The target is a response regulator receiver domain-containing protein from Sphingomonadales: MTARILIIDDDVILAGLLQLTLELEGFEVDTAADGDEGLALVRQKPFDLILLDLVMPRMDGIKFLRLLNEGDAKRPPVMIVSSATGTELTEQHRAMGVVDIARKPVEPAMLVERARAALATGAAV

The starting design is an 81-residue minibinder: MSHHEERSREERKEIRRFTLEILRKVRDGEIRAIIREIAEIAEPIDDDDDEEAFEIFVEKFMKFRKKIRRMRRRKRKKKKQ

The two are predicted to dock like this:
Amino acid sequence: MTARILIIDDDVILAGLLQLTLELEGFEVDTAADGDEGLALVRQKPFDLILLDLVMPRMDGIKFLRLLNEGDAKRPPVMIVSSATGTELTEQHRAMGVVDIARKPVEPAMLVERARAALATGAAV
Amino acid sequence: MSHHEERSREERKEIRRFTLEILRKVRDGEIRAIIREIAEIAEPIDDDDDEEAFEIFVEKFMKFRKKIRRMRRRKRKKKKQ
């Protein structure tokens, strides 16, 4: 069974690098350039993990998380990829399905390890 | 507004480093050759703050990414048989 990951990030270069990294490890990966595109994909097919960049327009990232929690009976775990330092998972993040916050710059090995850990969290449910 | 249009010199260096690290981890000969081509385009983007060279790298990387994904999809389908 191949896990499917969605990357939501308006940085086309970073999204492409993340996508290639994960695809080389055997994952199926889709990308979305904003929250609206991301929601359309989530409604179209199931995903096992979402990588969400909060550096996009702030309303889109937060709006995406809220809309994901409002309408979808099944929601995948979310890993936030952020350039902000010192930010820890809060109860508000966990309530919205966020299981990890990865700091930029992202290293390929770290990305793969964290994605696998996040996927394992979803599988235990 | 997106942050991608205001990339710092440090962000450009990290993208280049990320690309080179992908190359080092690939063992598949055909895919590795394509990733090496991407890395060779990235090498002119060294410590200099040359935004024009970085934009050329971006354009070529996006084209090569499509090619790599298509080659990889074909290999995976043939192996499943």

The site centers on the target's helical stretch from V12 to L24, where hydrophobic side chains mix with polar Q19 and acidic E23. Target D11, G26 to V29, and V106 to P108 border it.

Every complex here is modeled, so structures and binding outcomes are predictions, not measurements. Mutations are always in the binder, and each mutant is built on and compared with the current lead, the best design so far.

## Mutant 1

Problem: The starting design has no reliable placement on the target, leaving R72's contacts unknown. Does R72I, in helix 3, hold on as well?

Solution: Yes, and far better by prediction, making it the current lead. I72 rests against target E23 and L24, probably supplying a hydrophobic anchor.

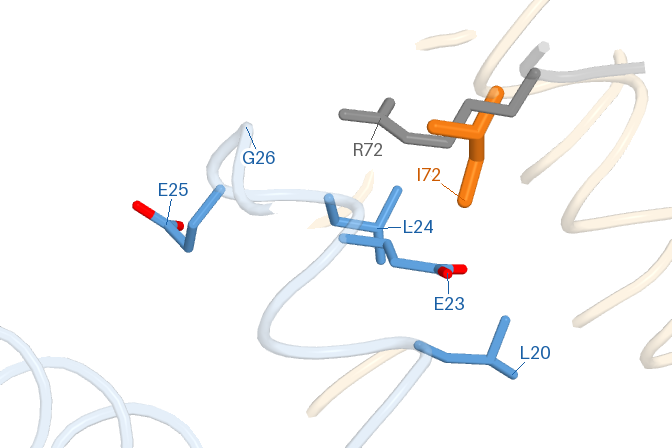
R72I near target E23 and L24, with the old side chain gray, the new orange and target residues blue. These views use one predicted model apiece and draw its polar contacts as dashes; some don't hold up in repeat predictions, and the text doesn't count them.

## Mutant 2

Problem: In helix 3, R65 touches target G16 and hydrogen-bonds to target Q19 and T31. R76 meets target G26 and hydrogen-bonds to the target backbone at E23 and F27. Does R65T/R76T bind more tightly or more loosely?

Solution: More loosely, the prediction says. Neither threonine keeps a steady contact, probably for lack of reach, though their effects cannot be separated here.

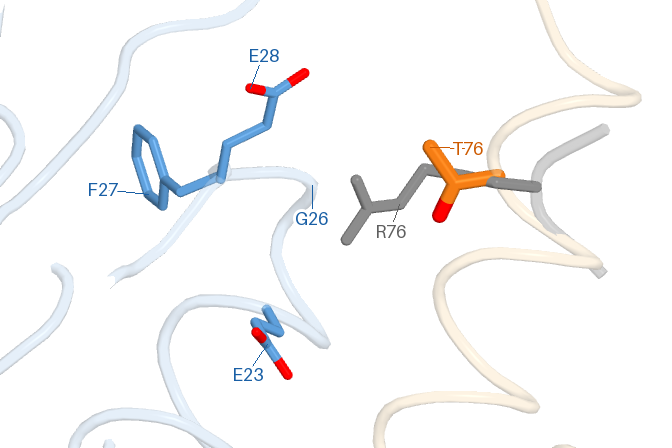
R76T beside target E23, G26, F27 and E28.

## Mutant 3

Problem: R65S shortens the side chain reaching target G16, Q19 and T31. Gain, loss or neutral?

Solution: A predicted loss. Serine appears too short to reach, and binder R69 also loses its hydrogen bond to target V29's backbone.

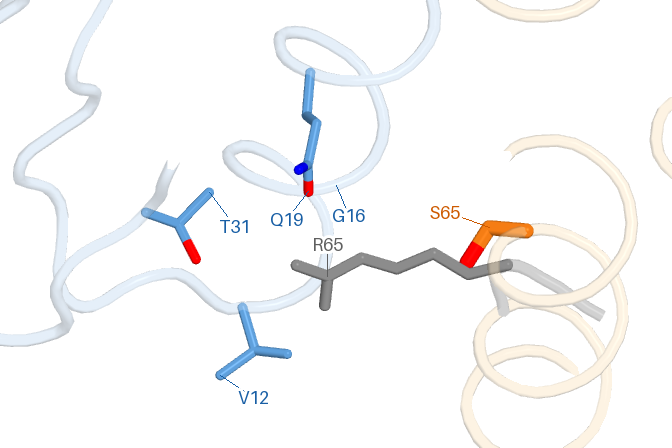
R65S beside target G16, Q19 and T31.

## Mutant 4

Problem: R65Q offers those same target residues a fairly long, uncharged side chain. Does it hold on as well?

Solution: Yes, about as well in the model, and R65 stays. Glutamine hydrogen-bonds to target G16's backbone, suggesting that charge is dispensable if a polar group can reach.

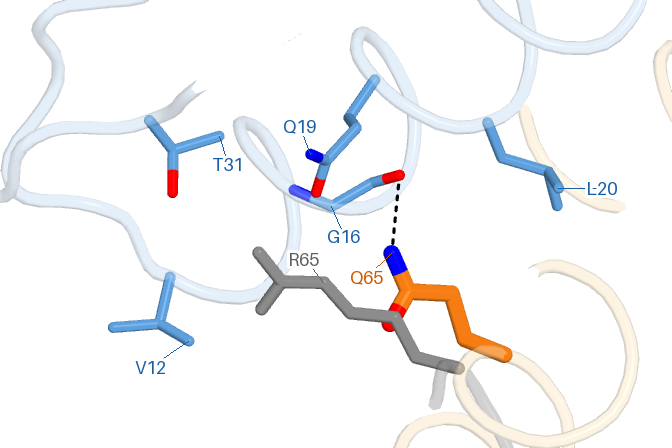
R65Q beside target G16, Q19 and L20.

## Mutant 5

Problem: F18, in helix 1, nestles among target L17, L18, T21, V106, E107 and P108. Does F18E tighten or loosen binding?

Solution: Predicted binding is far looser, with no dependable placement left. A carboxylate probably cannot replace an aromatic ring in this largely nonpolar patch.

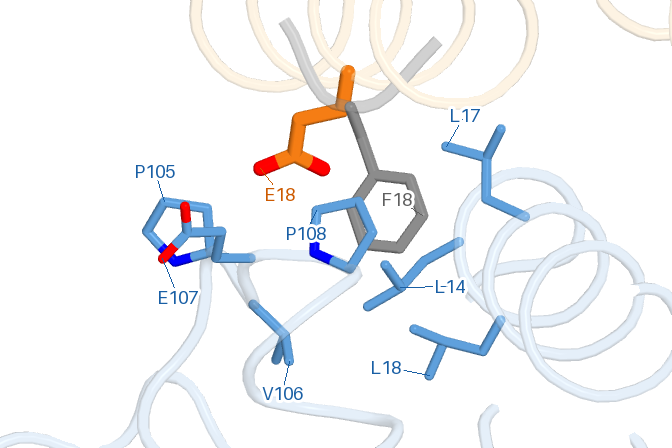
F18E among target L17, L18, V106 and P108.

## Mutant 6

Problem: R65T alone replaces the arginine contacting target G16, Q19 and T31. Is that a gain, a loss or neutral?

Solution: A computed loss, even with R76 intact. Threonine only grazes target G16 and, like serine, seems too short.

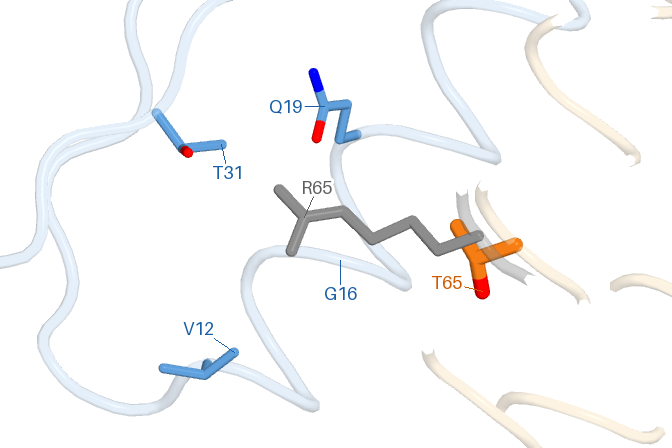
R65T beside target G16, Q19 and T31.

## Mutant 7

Problem: E14, in helix 1, leans on target P105. Does E14I keep as good a grip?

Solution: No, it is predicted to hold less well. I14 touches target P105, V106 and E107, and binder R17 gains a salt bridge to target E107, while binder R69 loses its bond to target V29. These contacts do not readily explain the decline.

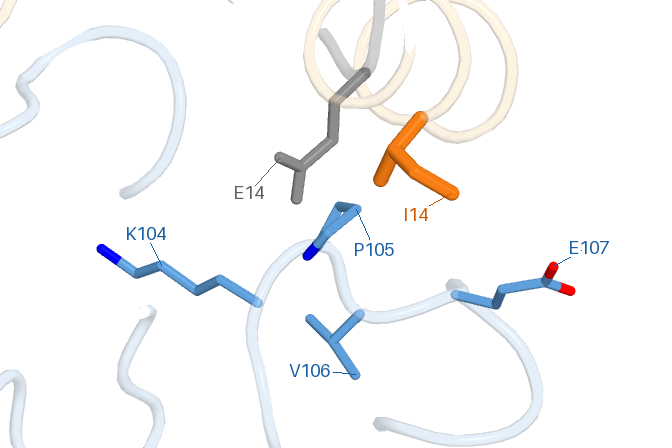
E14I beside target P105, V106 and E107.

## Mutant 8

Problem: R65K keeps the positive charge facing target G16, Q19 and T31. Would you expect tighter or looser binding?

Solution: Tighter, as modeled, and R65K joins the current lead. Lysine retains the contacts with target G16 and Q19 and adds target L20. Its slender chain plausibly suits the leucine while its tip hydrogen-bonds.

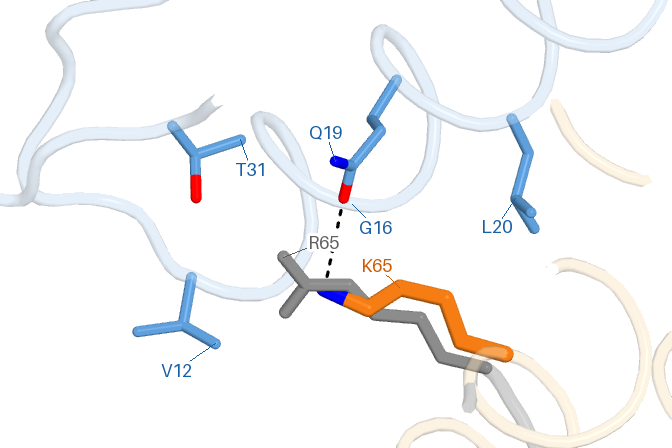
R65K beside target G16, Q19 and L20.

## Mutant 9

Problem: E5 sits in a binder loop without a lasting target contact. How would you label E5R: gain, loss or neutral?

Solution: Loss is the prediction. R5 forms a salt bridge with target D11, so the contacts leave this result unexplained.

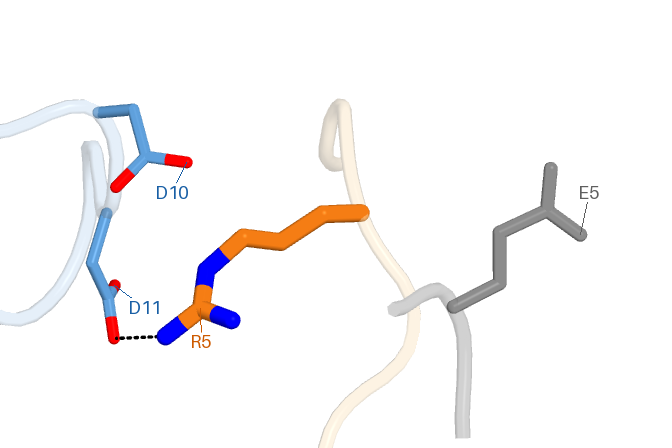
E5R near target D10 and D11.

## Mutant 10

Problem: I68, in helix 3, lies against target L20. Does I68V hold on equally well?

Solution: Yes, computed binding is about the same, and I68 stays. Valine still reaches target L20, so the extra carbon seems unnecessary.

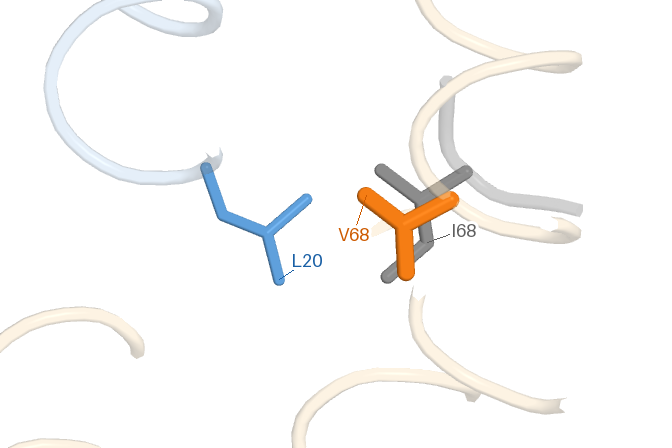
I68V beside target L20.

## Mutant 11

Problem: I22, in helix 1, touches target L17 and P108. F61, in helix 3, covers target I13, G16, L17 and L20. Is I22V/F61Y tighter or looser?

Solution: Far looser by prediction, with no convincing bound arrangement. Reduced packing at position 22, a buried hydroxyl at 61, or both could be responsible.

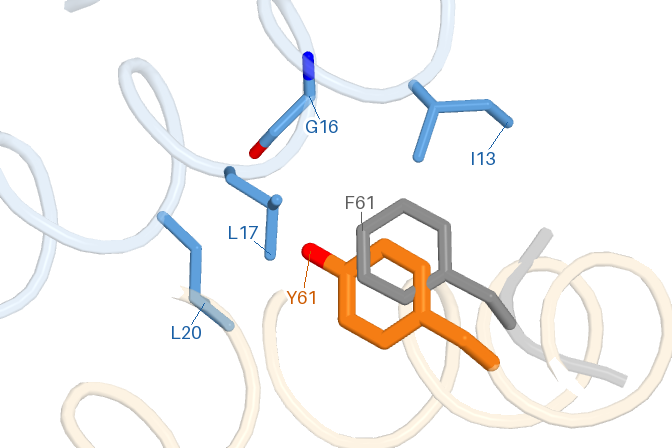
F61Y among target I13, G16, L17 and L20.

## Mutant 12

Problem: Neither loop residue E5 nor E11, in helix 1, steadily contacts the target. Is E5R/E11K a gain, a loss or neutral?

Solution: A predicted gain, and both mutations enter the current lead. K11 forms a salt bridge with target D11, while R5 has no steady partner. Since E5R alone does worse, the lysine's charge pairing is the likely benefit.

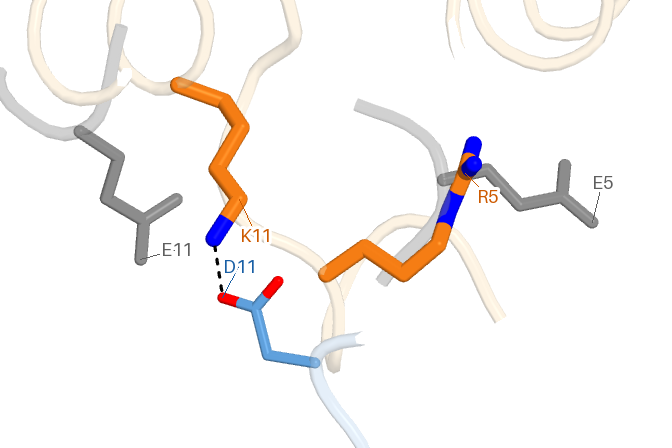
E11K and E5R with target D11.

## Mutant 13

Problem: Binder loop residue D28 has no regular target partner. R76 engages target E23, G26 and F27, and now forms a salt bridge with target E28. Does D28S/R76K hold on as well?

Solution: No, its modeled hold is far weaker. S28 stays unengaged, K76 merely brushes target G26 to E28, and binder I22 and I31 lose target P108 and L24, respectively. Either mutation could contribute.

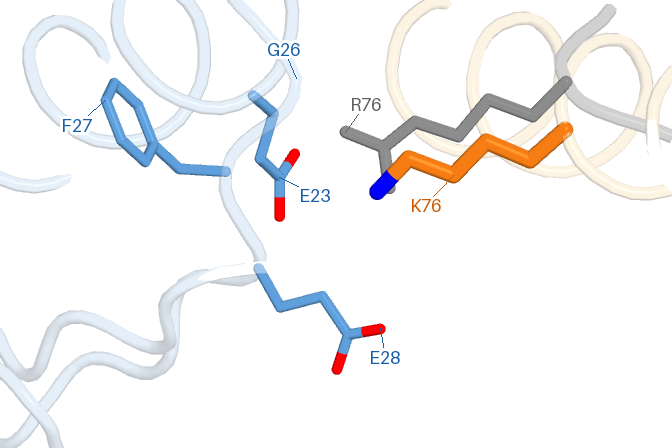
R76K in the double mutant, near target E23, G26, F27 and E28.

## Mutant 14

Problem: R76K alone alters that same link to target E23 and G26 to E28. Tighter or looser?

Solution: Neither: predicted binding is similar, and R76 stays. Lysine hydrogen-bonds to target G26's backbone, which apparently suffices. The previous loss therefore points to D28S or the combination.

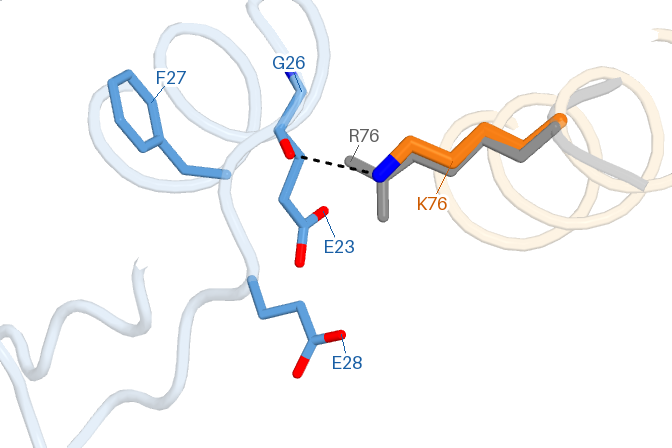
R76K alone, near target E23, G26, F27 and E28.

## Mutant 15

Problem: I56 and K79, in helix 3, lack persistent target contacts. Which label fits I56E/K79A: gain, loss or neutral?

Solution: Neutral in the model, and neither is kept. The replacements also make no steady contact, probably explaining the tolerance.

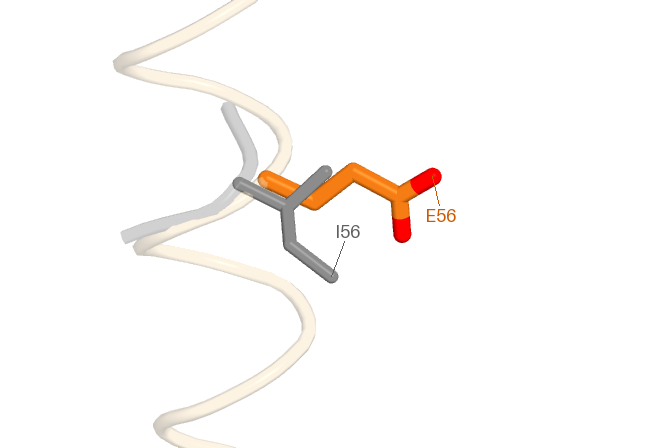
I56E, with no target residue close enough to draw.

## Mutant 16

Problem: F61 spreads its ring over target I13, G16 and L17. Does F61S preserve the hold?

Solution: No, the predicted hold is much weaker. Serine touches only target I13, the binder shifts, and its K65 loses target G16 and Q19. The ring likely helps seat helix 3.

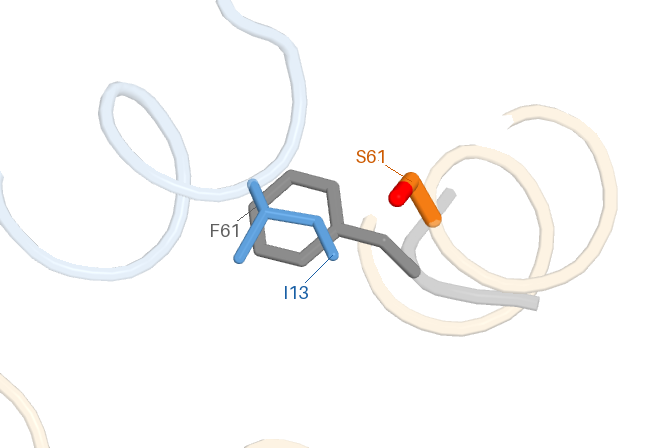
F61S near target I13, with the old binder overlaid on the new pose.

## Mutant 17

Problem: R69, in helix 3, lies along target Q19, forms a salt bridge with target E23 and hydrogen-bonds to target V29's backbone. Does R69Y bind more tightly or more loosely?

Solution: Much more loosely, as computed. Tyrosine contacts and hydrogen-bonds to target Q19 alone, apparently a poor substitute for arginine's charge and reach.

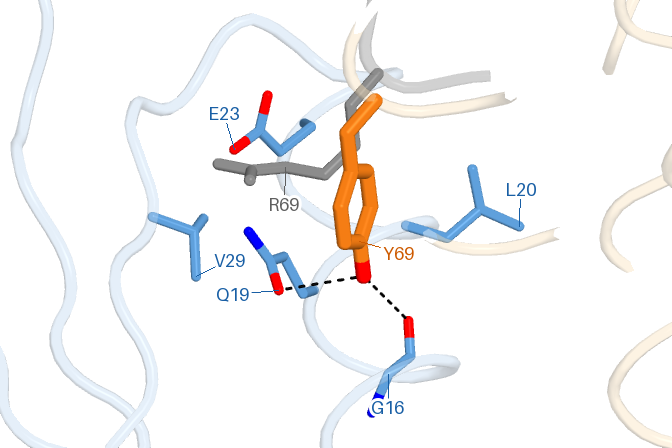
R69Y beside target Q19, E23 and V29.

## Mutant 18

Problem: Binder loop residue S2 has no stable target contact. Is S2Q a gain, a loss or neutral?

Solution: Neutral by prediction, so S2 stays. Glutamine finds no steady partner either, presumably leaving the interface undisturbed.

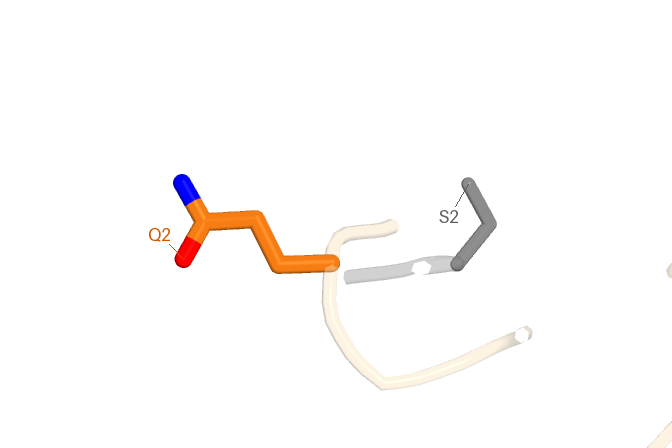
S2Q, with the old binder overlaid on the new pose and no target residue nearby.

## Mutant 19

Problem: Like S2, K75 in helix 3 makes no sustained target contact. Does S2Q/K75E hold on as well as the current lead?

Solution: No, it is predicted to hold far less well. Neither new residue engages the target, yet binder I22 and I31 lose target P108 and L24. Because S2Q alone is neutral, suspicion falls on K75E, perhaps through repulsion from the acidic target, though direct contacts cannot establish this.

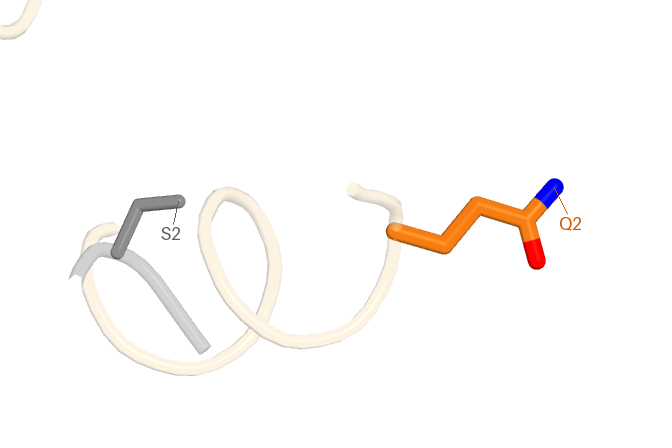
S2Q in the double mutant, with the old binder overlaid on the new pose and no target residue nearby.

## The final design

The best design is mutant 12, carrying E5R/E11K/R65K/R72I, with a confident modeled interface and far better predicted binding than the start: MSHHRERSREKRKEIRRFTLEILRKVRDGEIRAIIREIAEIAEPIDDDDDEEAFEIFVEKFMKFKKKIRRMIRRKRKKKKQ

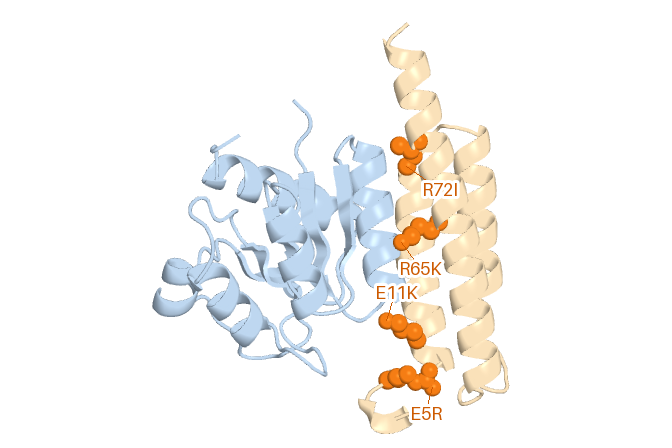
The final complex, with the target pale blue, the binder pale orange and side chains that differ from the start as orange spheres.

## What this target wants

The predictions favor a hydrophobic center: binder F18 against target L17, L18 and V106 to P108, binder F61 over target I13, G16 and L17, and binder I72 against target E23 and L24. Either isoleucine or valine at binder position 68 suits target L20.

Around that center, they favor long, positive binder side chains: K11 for target D11, K65 for target Q19 and L20, R69 for target E23 and V29, and arginine or lysine at 76 for the target backbone around G26.

They disfavor small or charged replacements for the binder's interface phenylalanines, short side chains at 65, tyrosine at 69 and isoleucine at 14. Binder D28 and K75 are probably best retained despite lacking steady target contacts, and extra contacts alone do not guarantee better predicted binding.